The target is an HK97 gp10 family phage protein from an unclassified Mesorhizobium.

Target sequence: MTTSISISRLRKIVAEADAAYATSREAMEGVRDAKSTVRAIEARINPKTGVDGVYETKNWDHVPRADWPPGYREAREALAEAEAAVSRQSEITQHAGRMKTRALEFARLHRIALPADLGGKF

Starting minibinder: MSKEAKEIIIKLLKEVIKELKGKPGVSKNDKLLKELKKAHKEMIAAKSDEEFRKIAEKSIKVMSTSRNRKLFDDSDKYWSLMLWMILKN

None of these binders has been made or tested; their structures and binding effects are all predictions.

## Trial 1: Trp79→Glu

The binder's Trp79, in helix 5, lies against target His95, Arg98, Met99 and Arg102. What happens with glutamate there?

The variant is predicted to bind worse, so the start remains the working design. Glu79 forms salt bridges with the arginines, but these particular pairings apparently fail to repay the lost ring packing.

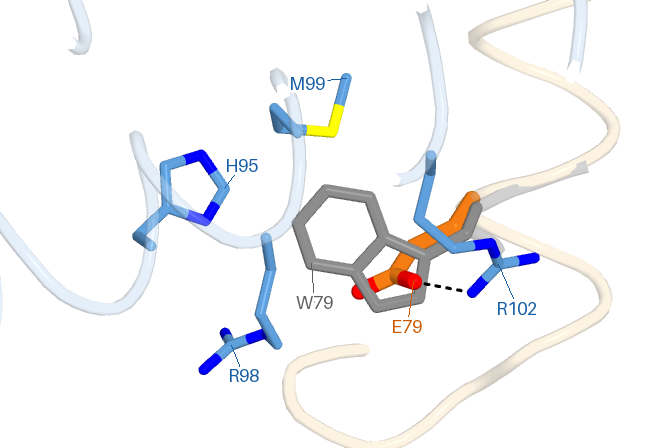
Trp79→Glu, with the old side chain gray, the new one orange, and target His95, Arg98, Met99 and Arg102 blue. Dashes in these pictures mark polar contacts in a single prediction; the text follows the consensus of the predictions, so the two can differ.

## Trial 2: Glu57→Phe + Leu87→Met

Binder Glu57 pairs with target Arg9, while Leu87 nestles among target Ile5, Arg9, Leu10, Ala103 and Phe106. How do phenylalanine and methionine compare?

Together they bring a predicted loss. Phe57 finds no lasting partner, and Met87 keeps a backbone hydrogen bond to target Ser6 but leaves Arg9 and Ala103. Either swap could be responsible.

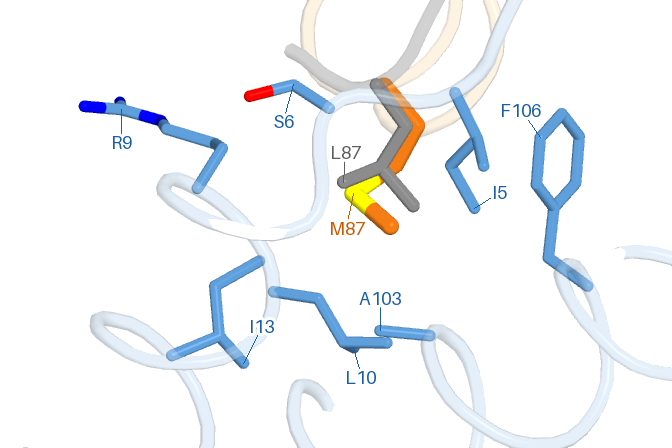
Leu87→Met among target Ile5, Arg9, Leu10, Ala103 and Phe106.

## Trial 3: Leu83→Val

Does shortening binder Leu83, which rests on target Arg102, Ala103 and Phe106, matter?

Predicted binding barely moves, and leucine stays. Valine reaches the same residues, which suggests that a smaller hydrophobic side chain suffices.

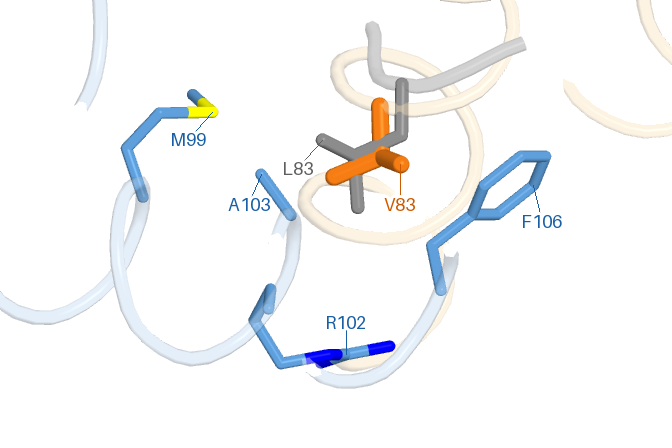
Leu83→Val beside target Met99, Arg102, Ala103 and Phe106.

## Trial 4: Tyr78→Ser

Binder Tyr78 only grazes target His95. What follows when serine replaces it?

A large predicted loss follows, and the binder cannot be placed reliably. So slight a contact does not explain this; perhaps the ring supports the binder's own fold.

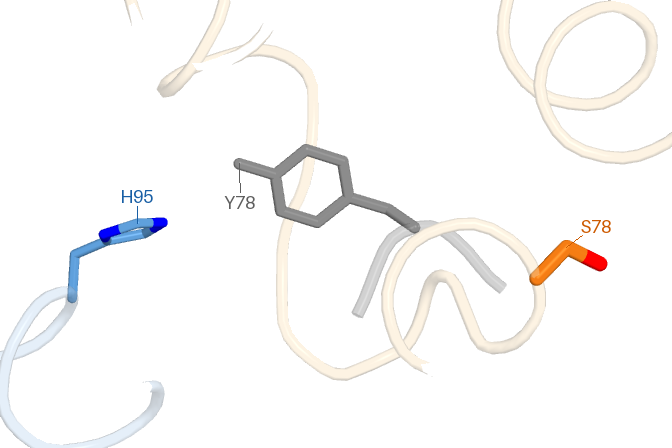
Tyr78→Ser, overlaid on the working design's pose, near target His95.

## Trial 5: Trp84→Tyr

The binder's Trp84 leans on target Phe106. How does a smaller aromatic fare?

The swap is computed to be roughly neutral and is not kept. Tyr84 merely brushes Phe106, so close packing at this spot may be dispensable.

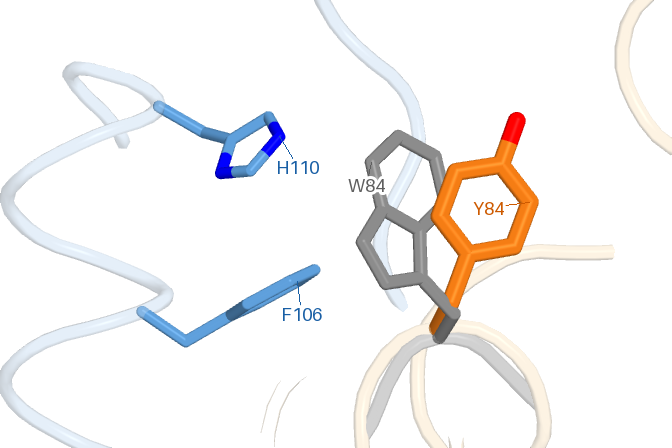
Trp84→Tyr with target Phe106 and His110.

## Trial 6: Lys88→Phe

In the binder's tail, Lys88 lies along target Ile5, Phe106 and His110. What does phenylalanine do here?

It is computed to be unfavorable. Phe88 trades His110 for target Thr3 and Ser4, while binder Ile86 and Leu87 lose packing against target Arg9 and Ala103, respectively. The rigid ring may unsettle its neighbors.

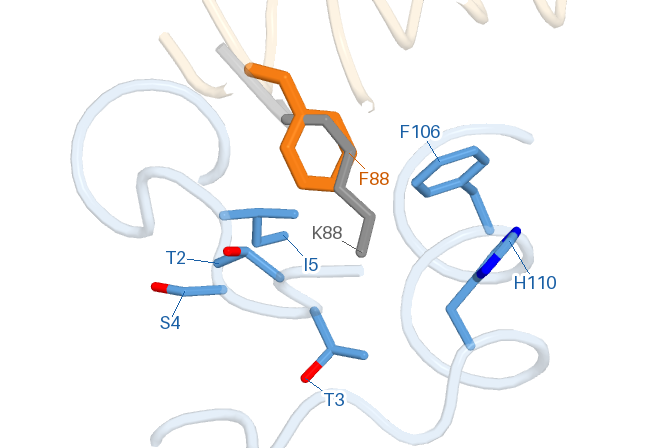
Lys88→Phe near target Thr3, Ser4, Ile5, Phe106 and His110.

## Trial 7: Ile86→Gln

Binder Ile86 touches target Arg9 and shares a backbone hydrogen bond with it. What if it becomes polar glutamine?

The prediction is about level, so isoleucine remains. Gln86 settles against target Ile13 instead, possibly exchanging one modest interaction for another.

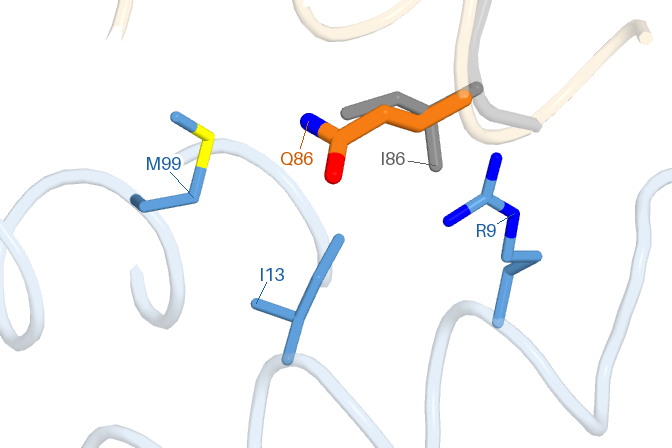
Ile86→Gln with target Arg9, Ile13 and Met99.

## Trial 8: Trp79→Asp

How does aspartate do in place of binder Trp79, which covers target His95, Arg98, Met99 and Arg102?

It is predicted to bind about as well, and is not adopted. Asp79 forms salt bridges with the arginines and, unlike glutamate, also packs against Arg102. Its shorter reach may position the charge well enough to offset the missing ring.

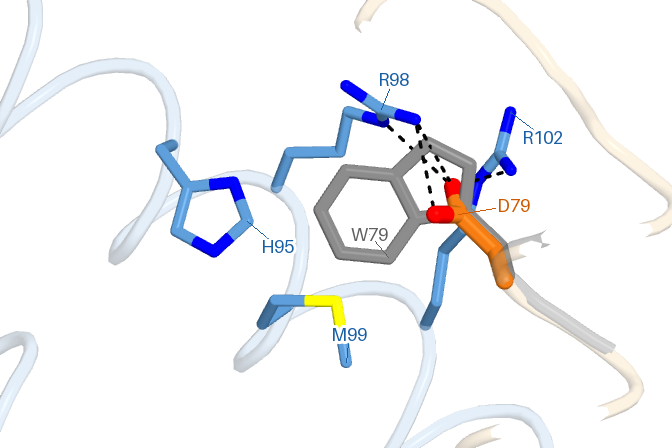
Trp79→Asp facing target His95, Arg98, Met99 and Arg102.

## Trial 9: Trp79→Gln

And if binder Trp79 gives up that same patch to glutamine?

The variant is predicted to bind far worse, with no dependable bound arrangement. Glutamine offers neither an aromatic face nor a negative charge, so it probably has little hold on this arginine-rich surface.

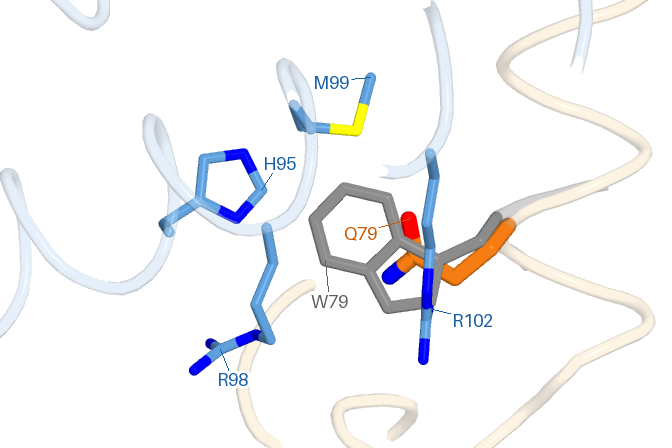
Trp79→Gln with target His95, Arg98, Met99 and Arg102.

## Trial 10: Trp79→Phe

What about phenylalanine where binder Trp79 meets target His95, Arg98, Met99 and Arg102?

This is a predicted gain, and Phe79 enters the working design. Its partners are unchanged, so the contacts alone give no explanation. The smaller ring may fit more easily against the methionine and the arginines' nonpolar stems.

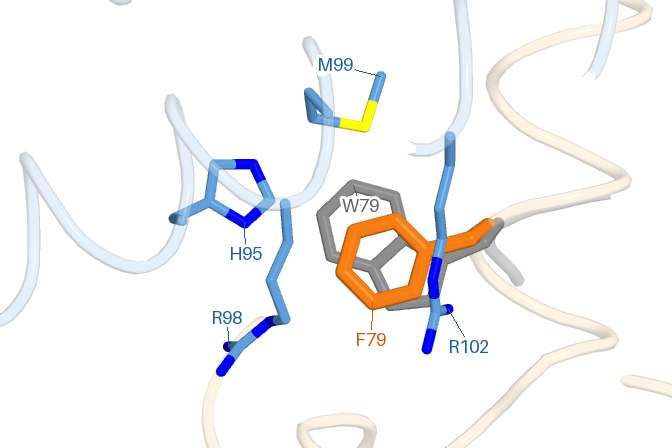
Trp79→Phe against target His95, Arg98, Met99 and Arg102.

## Trial 11: Arg53→Ala

Arg53, in the binder's helix 3, holds a positive charge near target Arg9. Does removing it make a difference?

Computed binding is essentially unchanged, and arginine stays. Ala53 makes no persistent target contact. Any repulsion it relieves is probably weak.

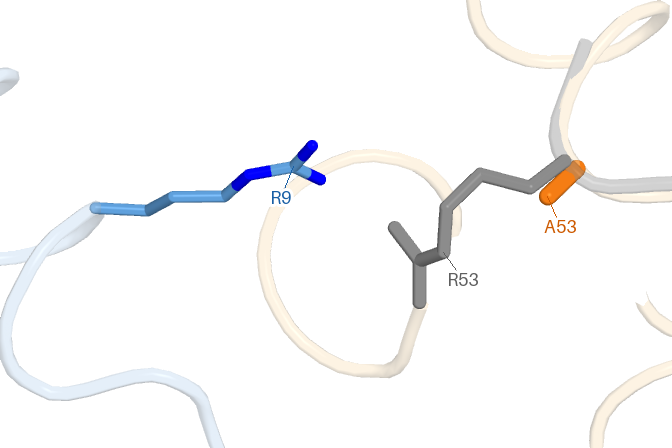
Arg53→Ala near target Arg9.

## Trial 12: Tyr78→Asn

Binder Tyr78 now rests against target His95. How does asparagine serve in its place?

The swap is computed to be strongly unfavorable, leaving the binder's placement uncertain. As with serine, a small polar group seems unable to supply the ring's support.

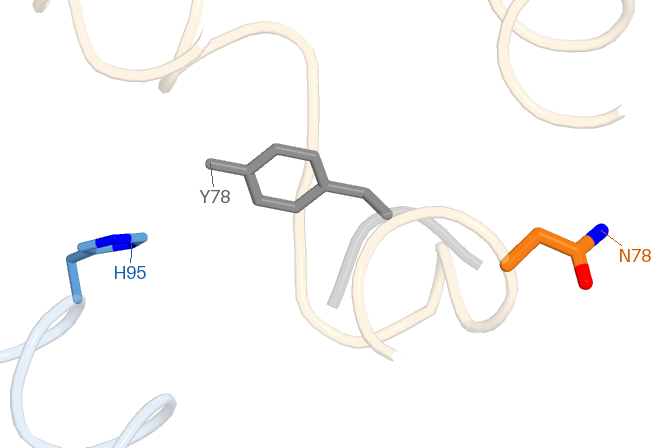
Tyr78→Asn, overlaid on the working design's pose, beside target His95.

## Trial 13: Asp73→Ala

In the working design, loop residue Asp73 only skims target Arg98. What comes of trimming it to alanine?

The variant is predicted to bind better and becomes the working design. Ala73 makes a backbone hydrogen bond to Arg98, perhaps because the loop settles closer. Binder Arg69 and Lys70 also gain contacts with target Glu91, though similar ones appear in trial 11 without benefit.

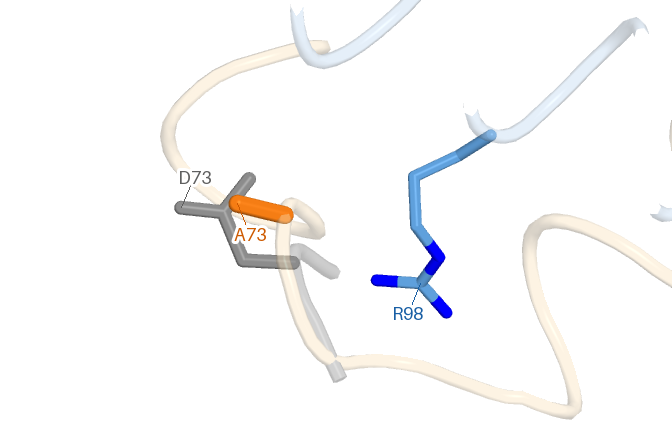
Asp73→Ala beside target Arg98.

## Trial 14: Arg69→Asn + Leu87→Trp

Binder Arg69 pairs with target Glu91 and touches His95; binder Leu87 sits among target Arg9, Leu10, Ile13, Ala103 and Phe106. What if both change?

The predicted loss is large, and no trustworthy complex emerges. Tryptophan may crowd the hydrophobic site, and asparagine cannot keep the salt bridge, but their effects are not separable.

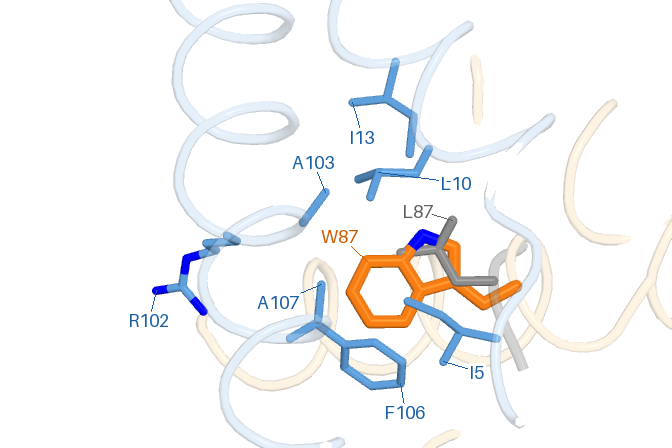
Leu87→Trp, overlaid on the working design's pose, among target Ile5, Leu10, Ile13, Ala103 and Phe106.

## Trial 15: Asp76→Trp

Binder Asp76 forms a salt bridge with target Arg102. How does a broad aromatic compare?

It is predicted to bind far worse, with no reliable docking position. Losing the charge pair is a plausible cause, as is the added bulk.

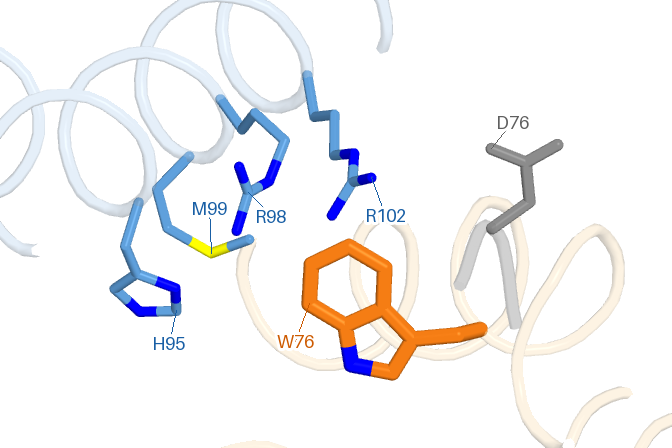
Asp76→Trp near target His95, Arg98, Met99 and Arg102.

## Trial 16: Asp76→Pro + Leu87→Ile

With binder Asp76 paired to target Arg102, and Leu87 tucked against target Arg9, Leu10, Ile13, Ala103 and Phe106, what do proline and isoleucine bring?

They bring a large predicted loss. Pro76 hardly reaches Arg102, and Ile87 packs only against target Ile5 and Phe106. The missing salt bridge, proline's strain on a helix and the reduced packing could all contribute.

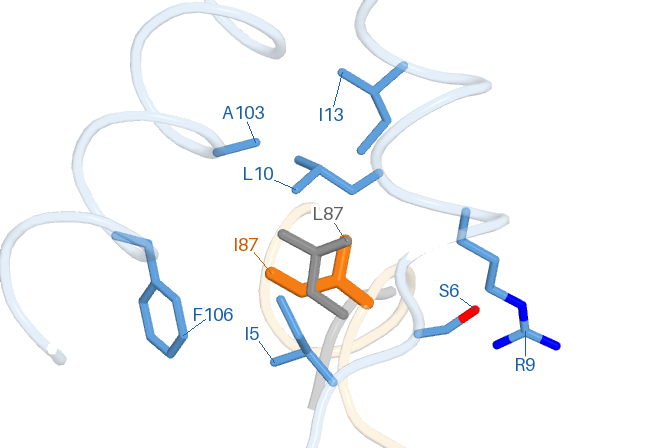
Leu87→Ile among target Ile5, Arg9, Leu10, Ile13, Ala103 and Phe106.

## Trial 17: Leu83→Ile + Lys88→Val

Binder Leu83 contacts target Arg102, Ala103 and Phe106, and Lys88 now touches target His110. How do two beta-branched replacements fare?

The pair is computed to be favorable and joins the working design. Ile83 adds target Met99, Val88 shifts to target Thr3 and Phe106, and binder Asp76 and Ser80 gain hydrogen bonds to Arg102. Helix 5 may sit more snugly, though neither swap can be credited alone.

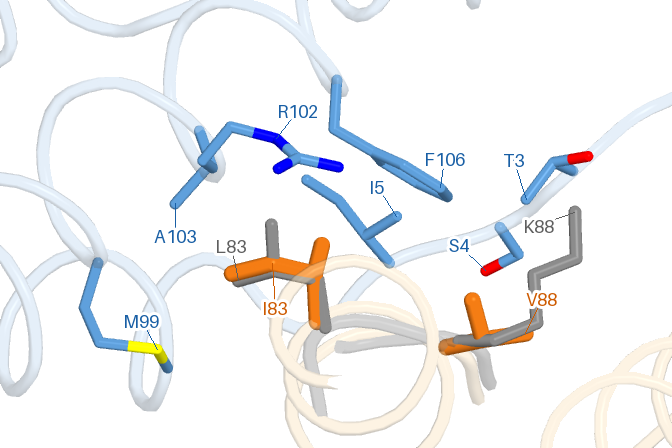
Leu83→Ile + Lys88→Val with target Thr3, Met99, Arg102, Ala103 and Phe106.

## Trial 18: Phe79→Tyr

Binder Phe79 spans target His95, Arg98, Met99 and Arg102. What does adding a hydroxyl do?

Predicted binding holds about steady, and phenylalanine stays. Tyr79 loses His95 but keeps the rest, suggesting that the ring does the work.

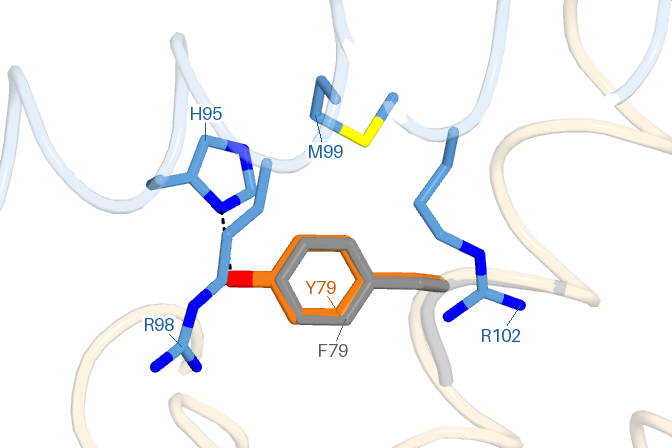
Phe79→Tyr against target His95, Arg98, Met99 and Arg102.

## What the target wants

The best design of the series carries Asp73→Ala + Trp79→Phe + Leu83→Ile + Lys88→Val. It is predicted to bind far better than the start, with a confidently modelled interface.

Final sequence: MSKEAKEIIIKLLKEVIKELKGKPGVSKNDKLLKELKKAHKEMIAAKSDEEFRKIAEKSIKVMSTSRNRKLFADSDKYFSLMIWMILVN

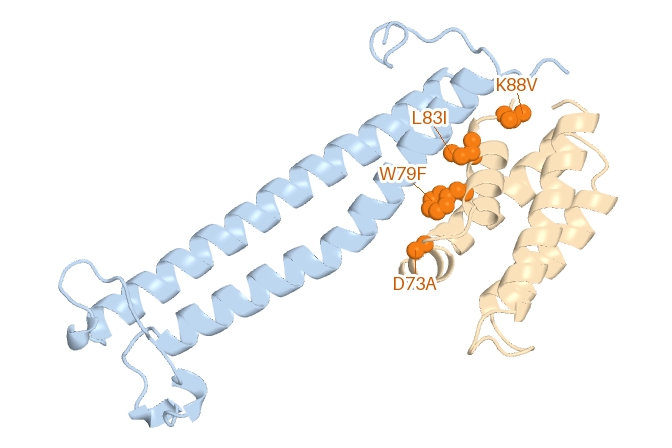
The final complex, with the target pale blue, the binder pale orange, and side chains that differ from the start as orange spheres.

The predictions favor an interface carried by the binder's helix 5 and tail. Position 79 does best with phenylalanine or tyrosine against target Arg98, Met99 and Arg102. Position 83 suits a branched hydrophobic residue over target Ala103 and Phe106, with isoleucine best when accompanied by Val88. Leucine remains the choice at 87, beside target Leu10 and Ile13, although its replacements appear only in paired swaps.

Around that core, the predictions favor keeping binder Tyr78, an aspartate at 76 to pair with target Arg102, and an alanine at 73, whose backbone meets target Arg98. They disfavor small polar residues at 78, glutamine or glutamate at 79, tryptophan at 76 and phenylalanine at 88.